# Design review: a minibinder against a phosphoesterase

An aspartate on a surface loop was the most distinctive residue of the site on this phosphoesterase, pairing with two arginines of the starting binder at once. Around it lay neighbouring loops and the exposed face of a short helix. All structures and outcomes here were computed, and none has been tested in the laboratory.

Target sequence: MLIGVVSDTHGFYDPRVPPLLDGVEHILHAGDIGTGGIIEQLSETAPVTAVRGNNDREGPESLYPEVETIQLGGCRIYLTHIVKVPKEGDTAGLSPYLEAGADVVVYGHSHTAFHEDRGPLKFFNPGAAGKRRFKLVPSIGLLDVGEAGVEGRILVL

Starting binder sequence: QRFGNFSEEDIEVIVKRLMARHPDYEPAEIFVELYSILRRAGVRLTNRERRELYRLVKEIVAAQ

Co-folded model of the target and the binder:
């Protein structure tokens, strides 16, 4: 099952995003959505599950939850905006996600693309899809999910 | 129920050994160590099997 992952749009809907999400069956938005109908526009491509970020304080975007847990393609996805990824060997830091039954933790906030394993869990940040900020290159993600595991890709915009 | 070629009884033996070596470990820490042991032994688990294994670890730890 192919899933699009977008984060930190901050009110900018990049026209390069829709064609890169062709064929996805679902979209996750990891927060800091911003105003301007971002979720509605993404929904033209596939159903969207979203969380609010630390900058989604007022208006319709503030009504999204801080955390979503969703089952897609035999995979349990823990979606939230801010994650401090446990360091290698910090097994206690994995406990909240294991108790939630997660197979992958999807997050944003740092504007830095990231995908690494920590024990049985994958941590995945698609990067920021908003307007380019200084030296940070905008990106989105793709997750290929199934009962056997999760594969992630970062797509530079 | 089995996890690769490991029975639930085999899992219990390994979990009890880990608890003895790590008396302060929480169930999640025991599970991560167990997962690593099984991976090194060539066992590959589905997402469902991994969640079932964690539940079994919690049950074994709670029974002590």

The 64-residue binder laid its second helix against the target's Thr91, Leu98 and Pro120, while its third helix reached the target's Glu99, Glu147 and that aspartate, Asp103. Each design was made from, and compared with, the best one so far, called the reference.

## The charged face of the third helix

Swapping binder Lys58 to His left a far weaker predicted binder. Lysine had formed a salt bridge with the target's Glu99, and the variant could not be placed reliably on the target. Histidine is shorter and mostly uncharged, so it probably could not maintain the pairing.

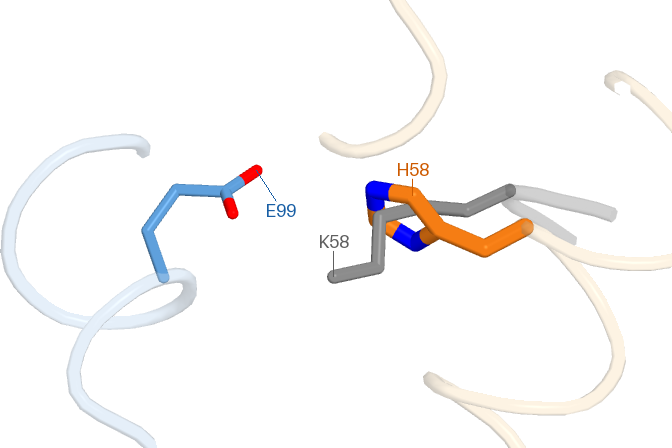
Binder Lys58 to His beside target Glu99, with the old side chain gray, the new one orange and the target blue. Throughout, dashed lines are the polar contacts of just the one model drawn; the description keeps to bonds found in a majority of the models.

The Arg51 to Tyr variant's predicted binding fell far below that of the reference. The binder's arginine had rested against target Gly101 and paired with Asp103, despite the nearby positive charge of target Arg76. Tyrosine gave no dependable binding arrangement, which suggested that the salt bridge was worth more than relief from that repulsion.

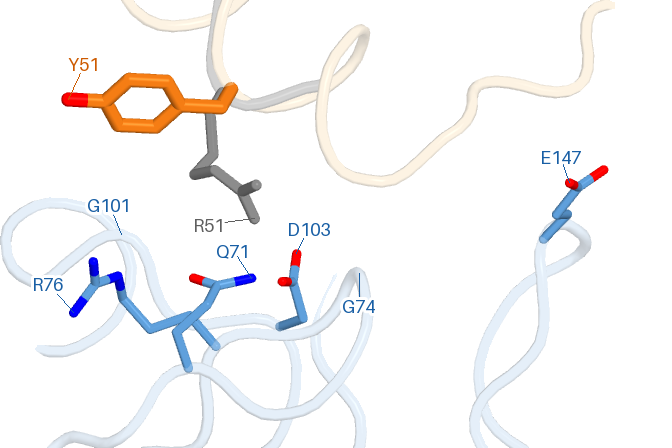
Binder Arg51 to Tyr, with target residues including Arg76, Gly101 and Asp103.

## Around the target's Pro120

Introduced into the reference, Tyr35 to His produced a large loss in predicted binding. The tyrosine, on the binder's second helix, had covered the target's Gly119 and Pro120, whereas the histidine variant's position was uncertain. A smaller, more polar ring may have offered this loop too little surface.

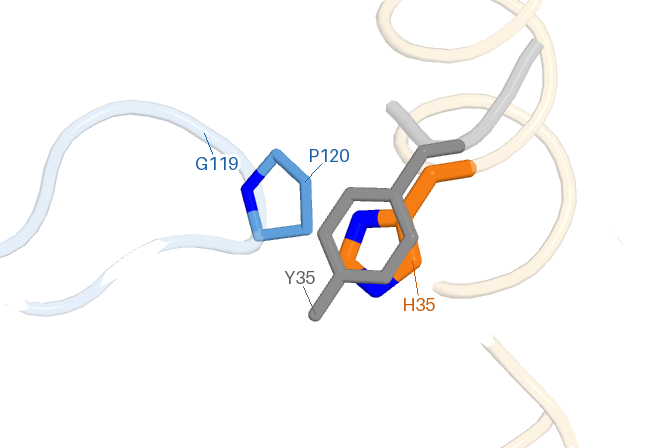
Binder Tyr35 to His beside target Gly119 and Pro120.

With Phe31 to Met and Arg50 to Ile swapped in together, the binder was predicted to be much weaker. Its Phe31 had contacted target Leu98 and Pro120, and its Arg50 had leaned on the same proline while pairing with Asp103. No convincing complex emerged. An aromatic ring and a charge had gone at once, so this design could not separate their effects.

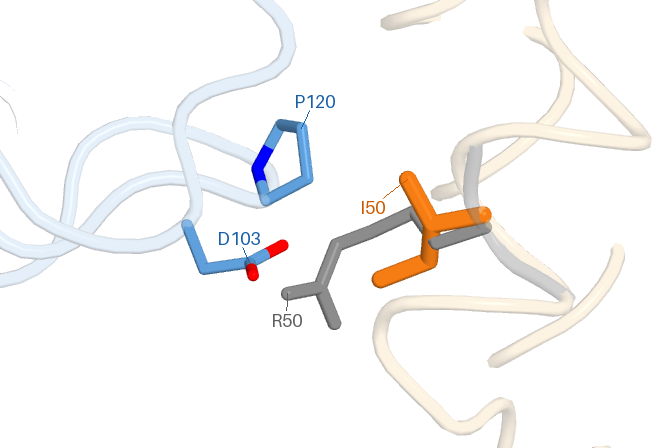
Binder Arg50 to Ile near target Asp103 and Pro120, with the variant overlaid on the earlier design's pose.

The Arg50 to Lys variant roughly matched the reference in modelled binding. Lysine gave up the salt bridge to target Asp103 and the packing on Pro120, and hydrogen bonded to that proline's backbone instead. Binder Val32 also gained a contact with target Leu94. This salt bridge therefore seemed replaceable, at least by another long, positive side chain, but the swap was not kept.

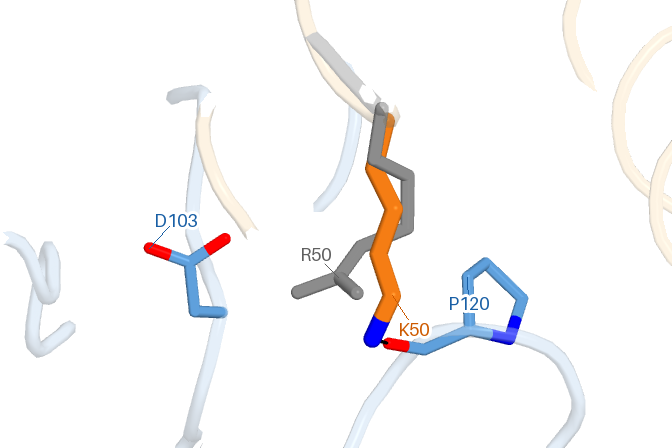
Binder Arg50 to Lys beside target Asp103 and Pro120.

## The target's loops and the second helix

Made together, Lys16 to Ala and Asn47 to Phe produced a loss in predicted binding. Binder position 16, in the first helix, had no lasting target contact with either residue. Asn47, at the start of the third helix, had hydrogen bonded to the backbone of target Gly74, Gly146 and Glu147.

A phenyl ring cannot make those bonds, and it lay against target Cys75, Asp103, Ala148, Gly149 and Val150. Binder Arg51 gained a bond to the Gly74 backbone, but binder Arg48 lost its backbone bond to Glu147, and Arg50 let go of Asp103 and Pro120. Removing the asparagine was the likelier cause, though it was not tested alone.

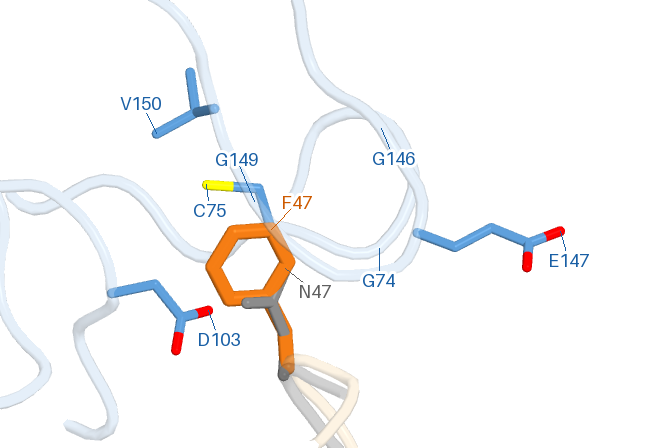
Binder Asn47 to Phe among target residues including Gly74, Asp103, Gly146 and Glu147.

Swapping Tyr35 to Trp gave a stronger predicted binder, which became the reference. Tryptophan touched the same target residues, Gly119 and Pro120, while binder Glu29 lost its hydrogen bond to target Thr91. No new contact explained the gain, although the broader ring may have covered the glycine and proline more fully.

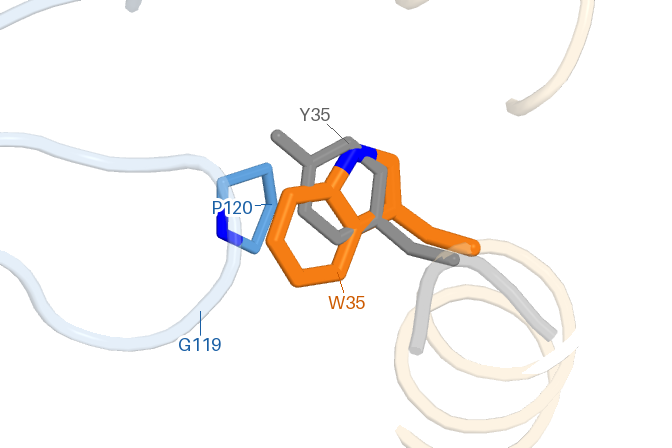
Binder Tyr35 to Trp against target Gly119 and Pro120.

The variant carrying Pro27 to Asn and Leu34 to Val outperformed the reference in predicted binding, and both swaps were carried forward. Neither position on the binder's second helix had been in regular contact with the target. Afterwards Asn27 only grazed target Glu99, and Val34 still had no consistent partner. The contacts did not account for the gain, and neither swap could be credited alone.

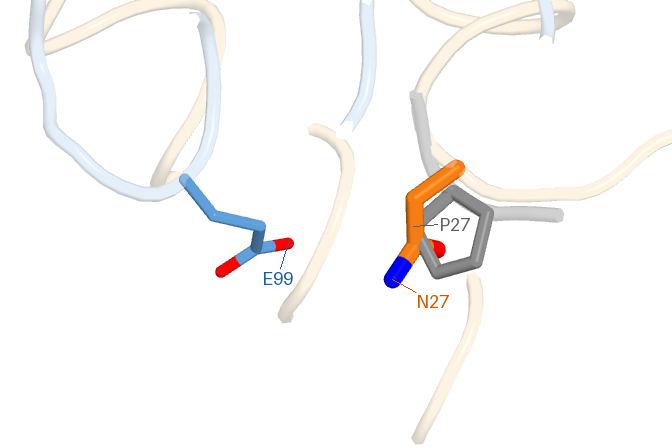
Binder Pro27 to Asn near target Glu99.

## Between the target's Asp103 and Thr91

Introduced alone into the new reference, Arg50 to Ile caused a steep drop in predicted binding. The binder's arginine had engaged target Asp103 and Pro120, and without it the complex could not be modelled with confidence. Since lysine had been tolerated, isoleucine probably lacked the reach, charge or hydrogen bonding that the other two shared.

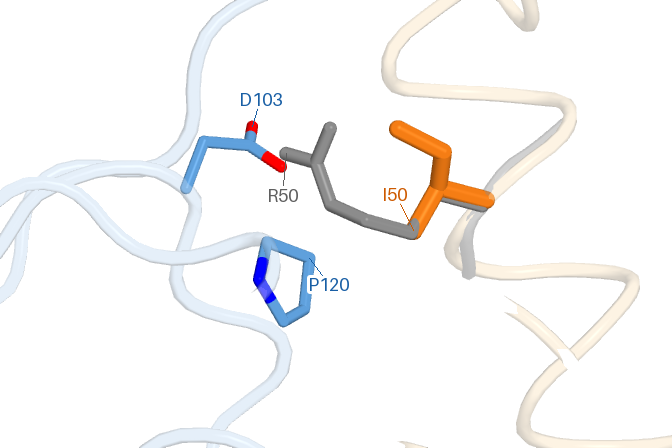
Binder Arg50 to Ile, superimposed on the earlier design's pose beside target Asp103 and Pro120.

With Val32 to Thr swapped in, the binder ended up far weaker in the prediction. Threonine still met target Thr91, as valine had, but across the interface binder Thr46 and Arg48 both lost contact with target Glu147. The two side chains are similar in shape, so a hydroxyl may have been unwelcome in place of a methyl, though the local contacts did not explain so large a loss.

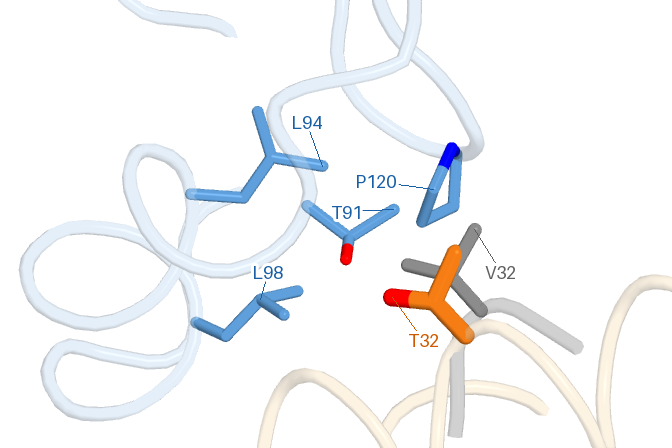
Binder Val32 to Thr with target Thr91, Leu94, Leu98 and Pro120.

The Val32 to Ser variant's computed binding trailed the reference by a wide margin. Where valine had sat against target Thr91, serine left the binder without a well-defined placement. Both polar replacements had now fared badly, pointing to a need for nonpolar packing here.

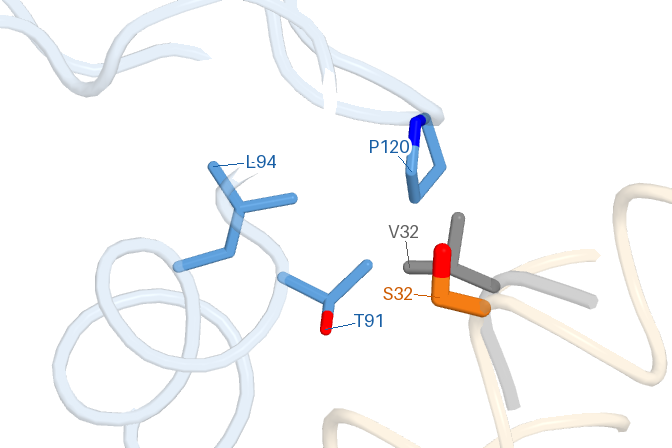
Binder Val32 to Ser with target Thr91, Leu94 and Pro120.

## The target's Glu147 loop and its neighbours

Introduced together, Trp35 to Tyr and Thr46 to Leu produced about no net change in predicted binding, and the reference stayed. The binder's restored tyrosine touched target Pro120 but not Gly119. Leu46, in the loop before the third helix, reached target Ala148 as well as Glu147, while binder Arg48 lost its backbone bond to Glu147. Tyrosine had earlier done less well than tryptophan, so opposing effects may have cancelled.

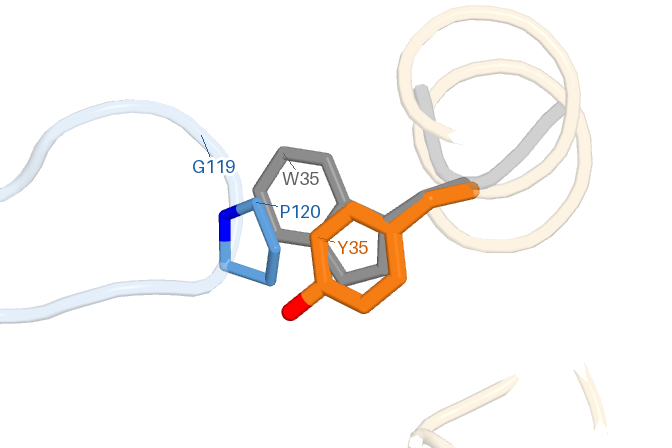
Binder Trp35 to Tyr beside target Gly119 and Pro120.

Swapping Arg51 to Val made for a much weaker predicted binder. Valine kept the contact with target Gly101 but could not pair with Asp103. Other losses followed: binder Phe31 left target Pro120, binder Thr46 left Glu147, and binder Asn47 lost its bond to the Gly146 backbone. The arginine appeared to help seat the wider interface.

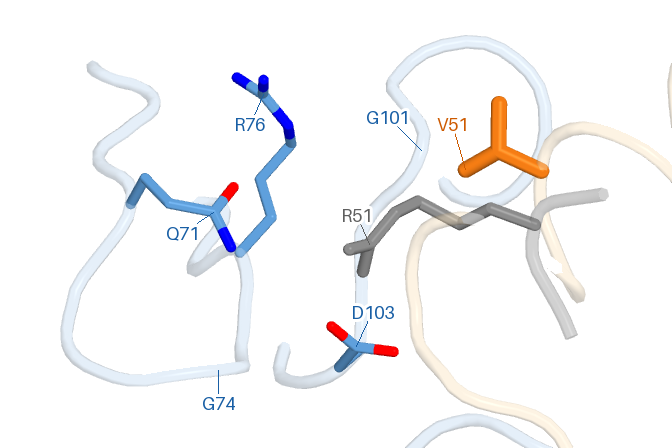
Binder Arg51 to Val, with target residues including Arg76, Gly101 and Asp103.

The Arg51 to Trp variant greatly underperformed the reference in modelled binding. It removed the charge that had paired with target Asp103 and yielded no trustworthy complex. With tyrosine, valine and tryptophan all doing poorly, neither a small nonpolar group nor aromatic bulk seemed able to stand in for arginine.

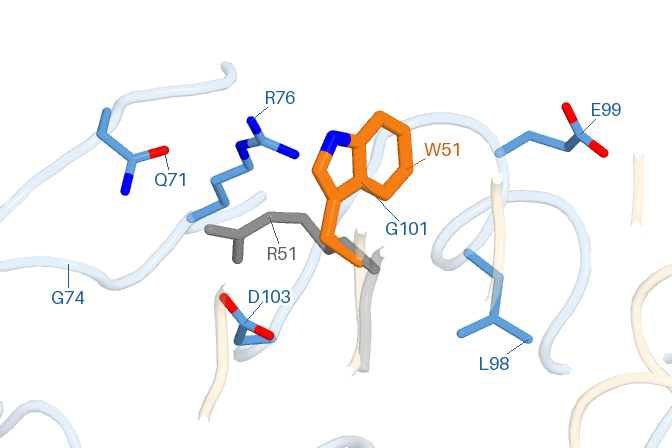
Binder Arg51 to Trp among target residues including Arg76, Leu98, Glu99 and Asp103.

Introduced by itself, Thr46 to Leu produced a gain in predicted binding and gave the new reference. Leucine kept threonine's contact with target Glu147 and added Ala148, and binder Arg50 gained a hydrogen bond to the backbone of target Ala102. These additions apparently outweighed the lost backbone bond between binder Arg48 and target Glu147. The result also supported the idea that tyrosine at position 35 had masked leucine's benefit.

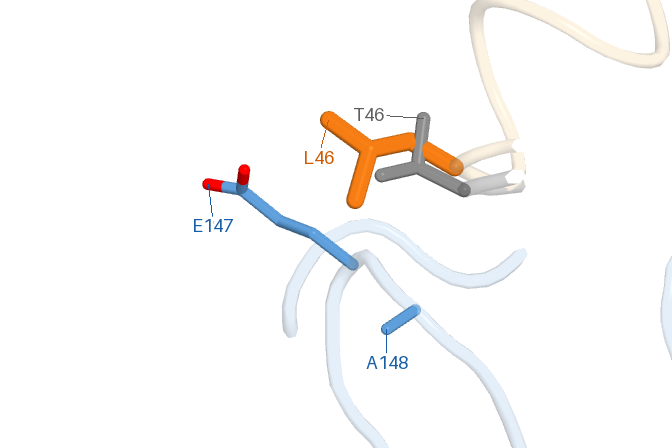
Binder Thr46 to Leu against target Glu147 and Ala148.

## The edge at the target's Thr91 and Ala92

With Glu29 to Asn and Trp35 to Phe swapped in, the binder was predicted to be weaker. Its Glu29 had rested on target Thr91 and Ala92, whereas asparagine only hydrogen bonded to Thr91. Phenylalanine retained target Pro120 but lost Gly119. Both swaps reduced packing along the second helix, and either could have been responsible.

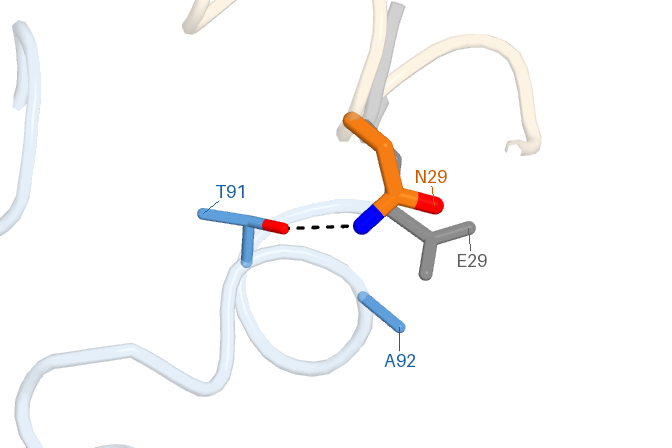
Binder Glu29 to Asn beside target Thr91 and Ala92.

The Glu29 to Leu variant's predicted binding fell short of the reference. Leucine touched target Thr91 but not Ala92, and backbone bonds gained from binder Asn47 and Arg48 to target Glu147 did not make up the difference. Glutamate's length or polarity may have suited this edge better.

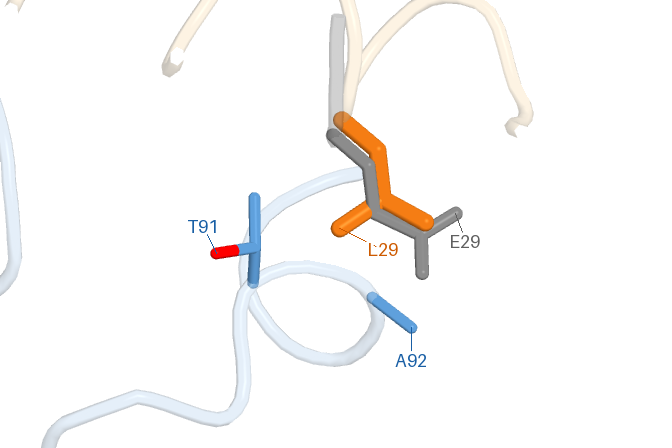
Binder Glu29 to Leu beside target Thr91 and Ala92.

## The interface as a whole

The best design carried Pro27 to Asn, Leu34 to Val, Tyr35 to Trp and Thr46 to Leu. It was predicted to bind far better than the starting binder, with a confidently modelled interface.

Final binder sequence: QRFGNFSEEDIEVIVKRLMARHPDYENAEIFVEVWSILRRAGVRLLNRERRELYRLVKEIVAAQ

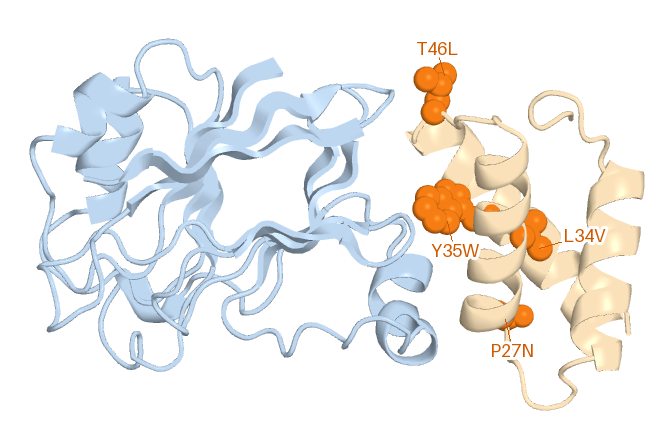
The final complex, with the target pale blue, the binder pale orange and the side chains that differ from the start as orange spheres.

On the binder's third helix, the predictions favored long, positive side chains facing the target's acids: Arg51 at Asp103, Lys58 at Glu99, and arginine or lysine at position 50. Binder Asn47 appeared to suit the exposed backbone of the target's loops, although that evidence came from a paired swap.

Elsewhere they favored nonpolar packing, with binder Val32 on target Thr91, Trp35 across Gly119 and Pro120, and Leu46 against Glu147 and Ala148. Glutamate remained the preferred residue at binder position 29, and Asn27 and Val34 were supported only as a pair. Binder Phe31 and Tyr54 both lay against target Leu98, but neither was varied alone. The swaps to avoid, by these predictions, were those that removed a positive charge at binder position 50, 51 or 58, put a hydroxyl at 32, or shrank the ring at 35.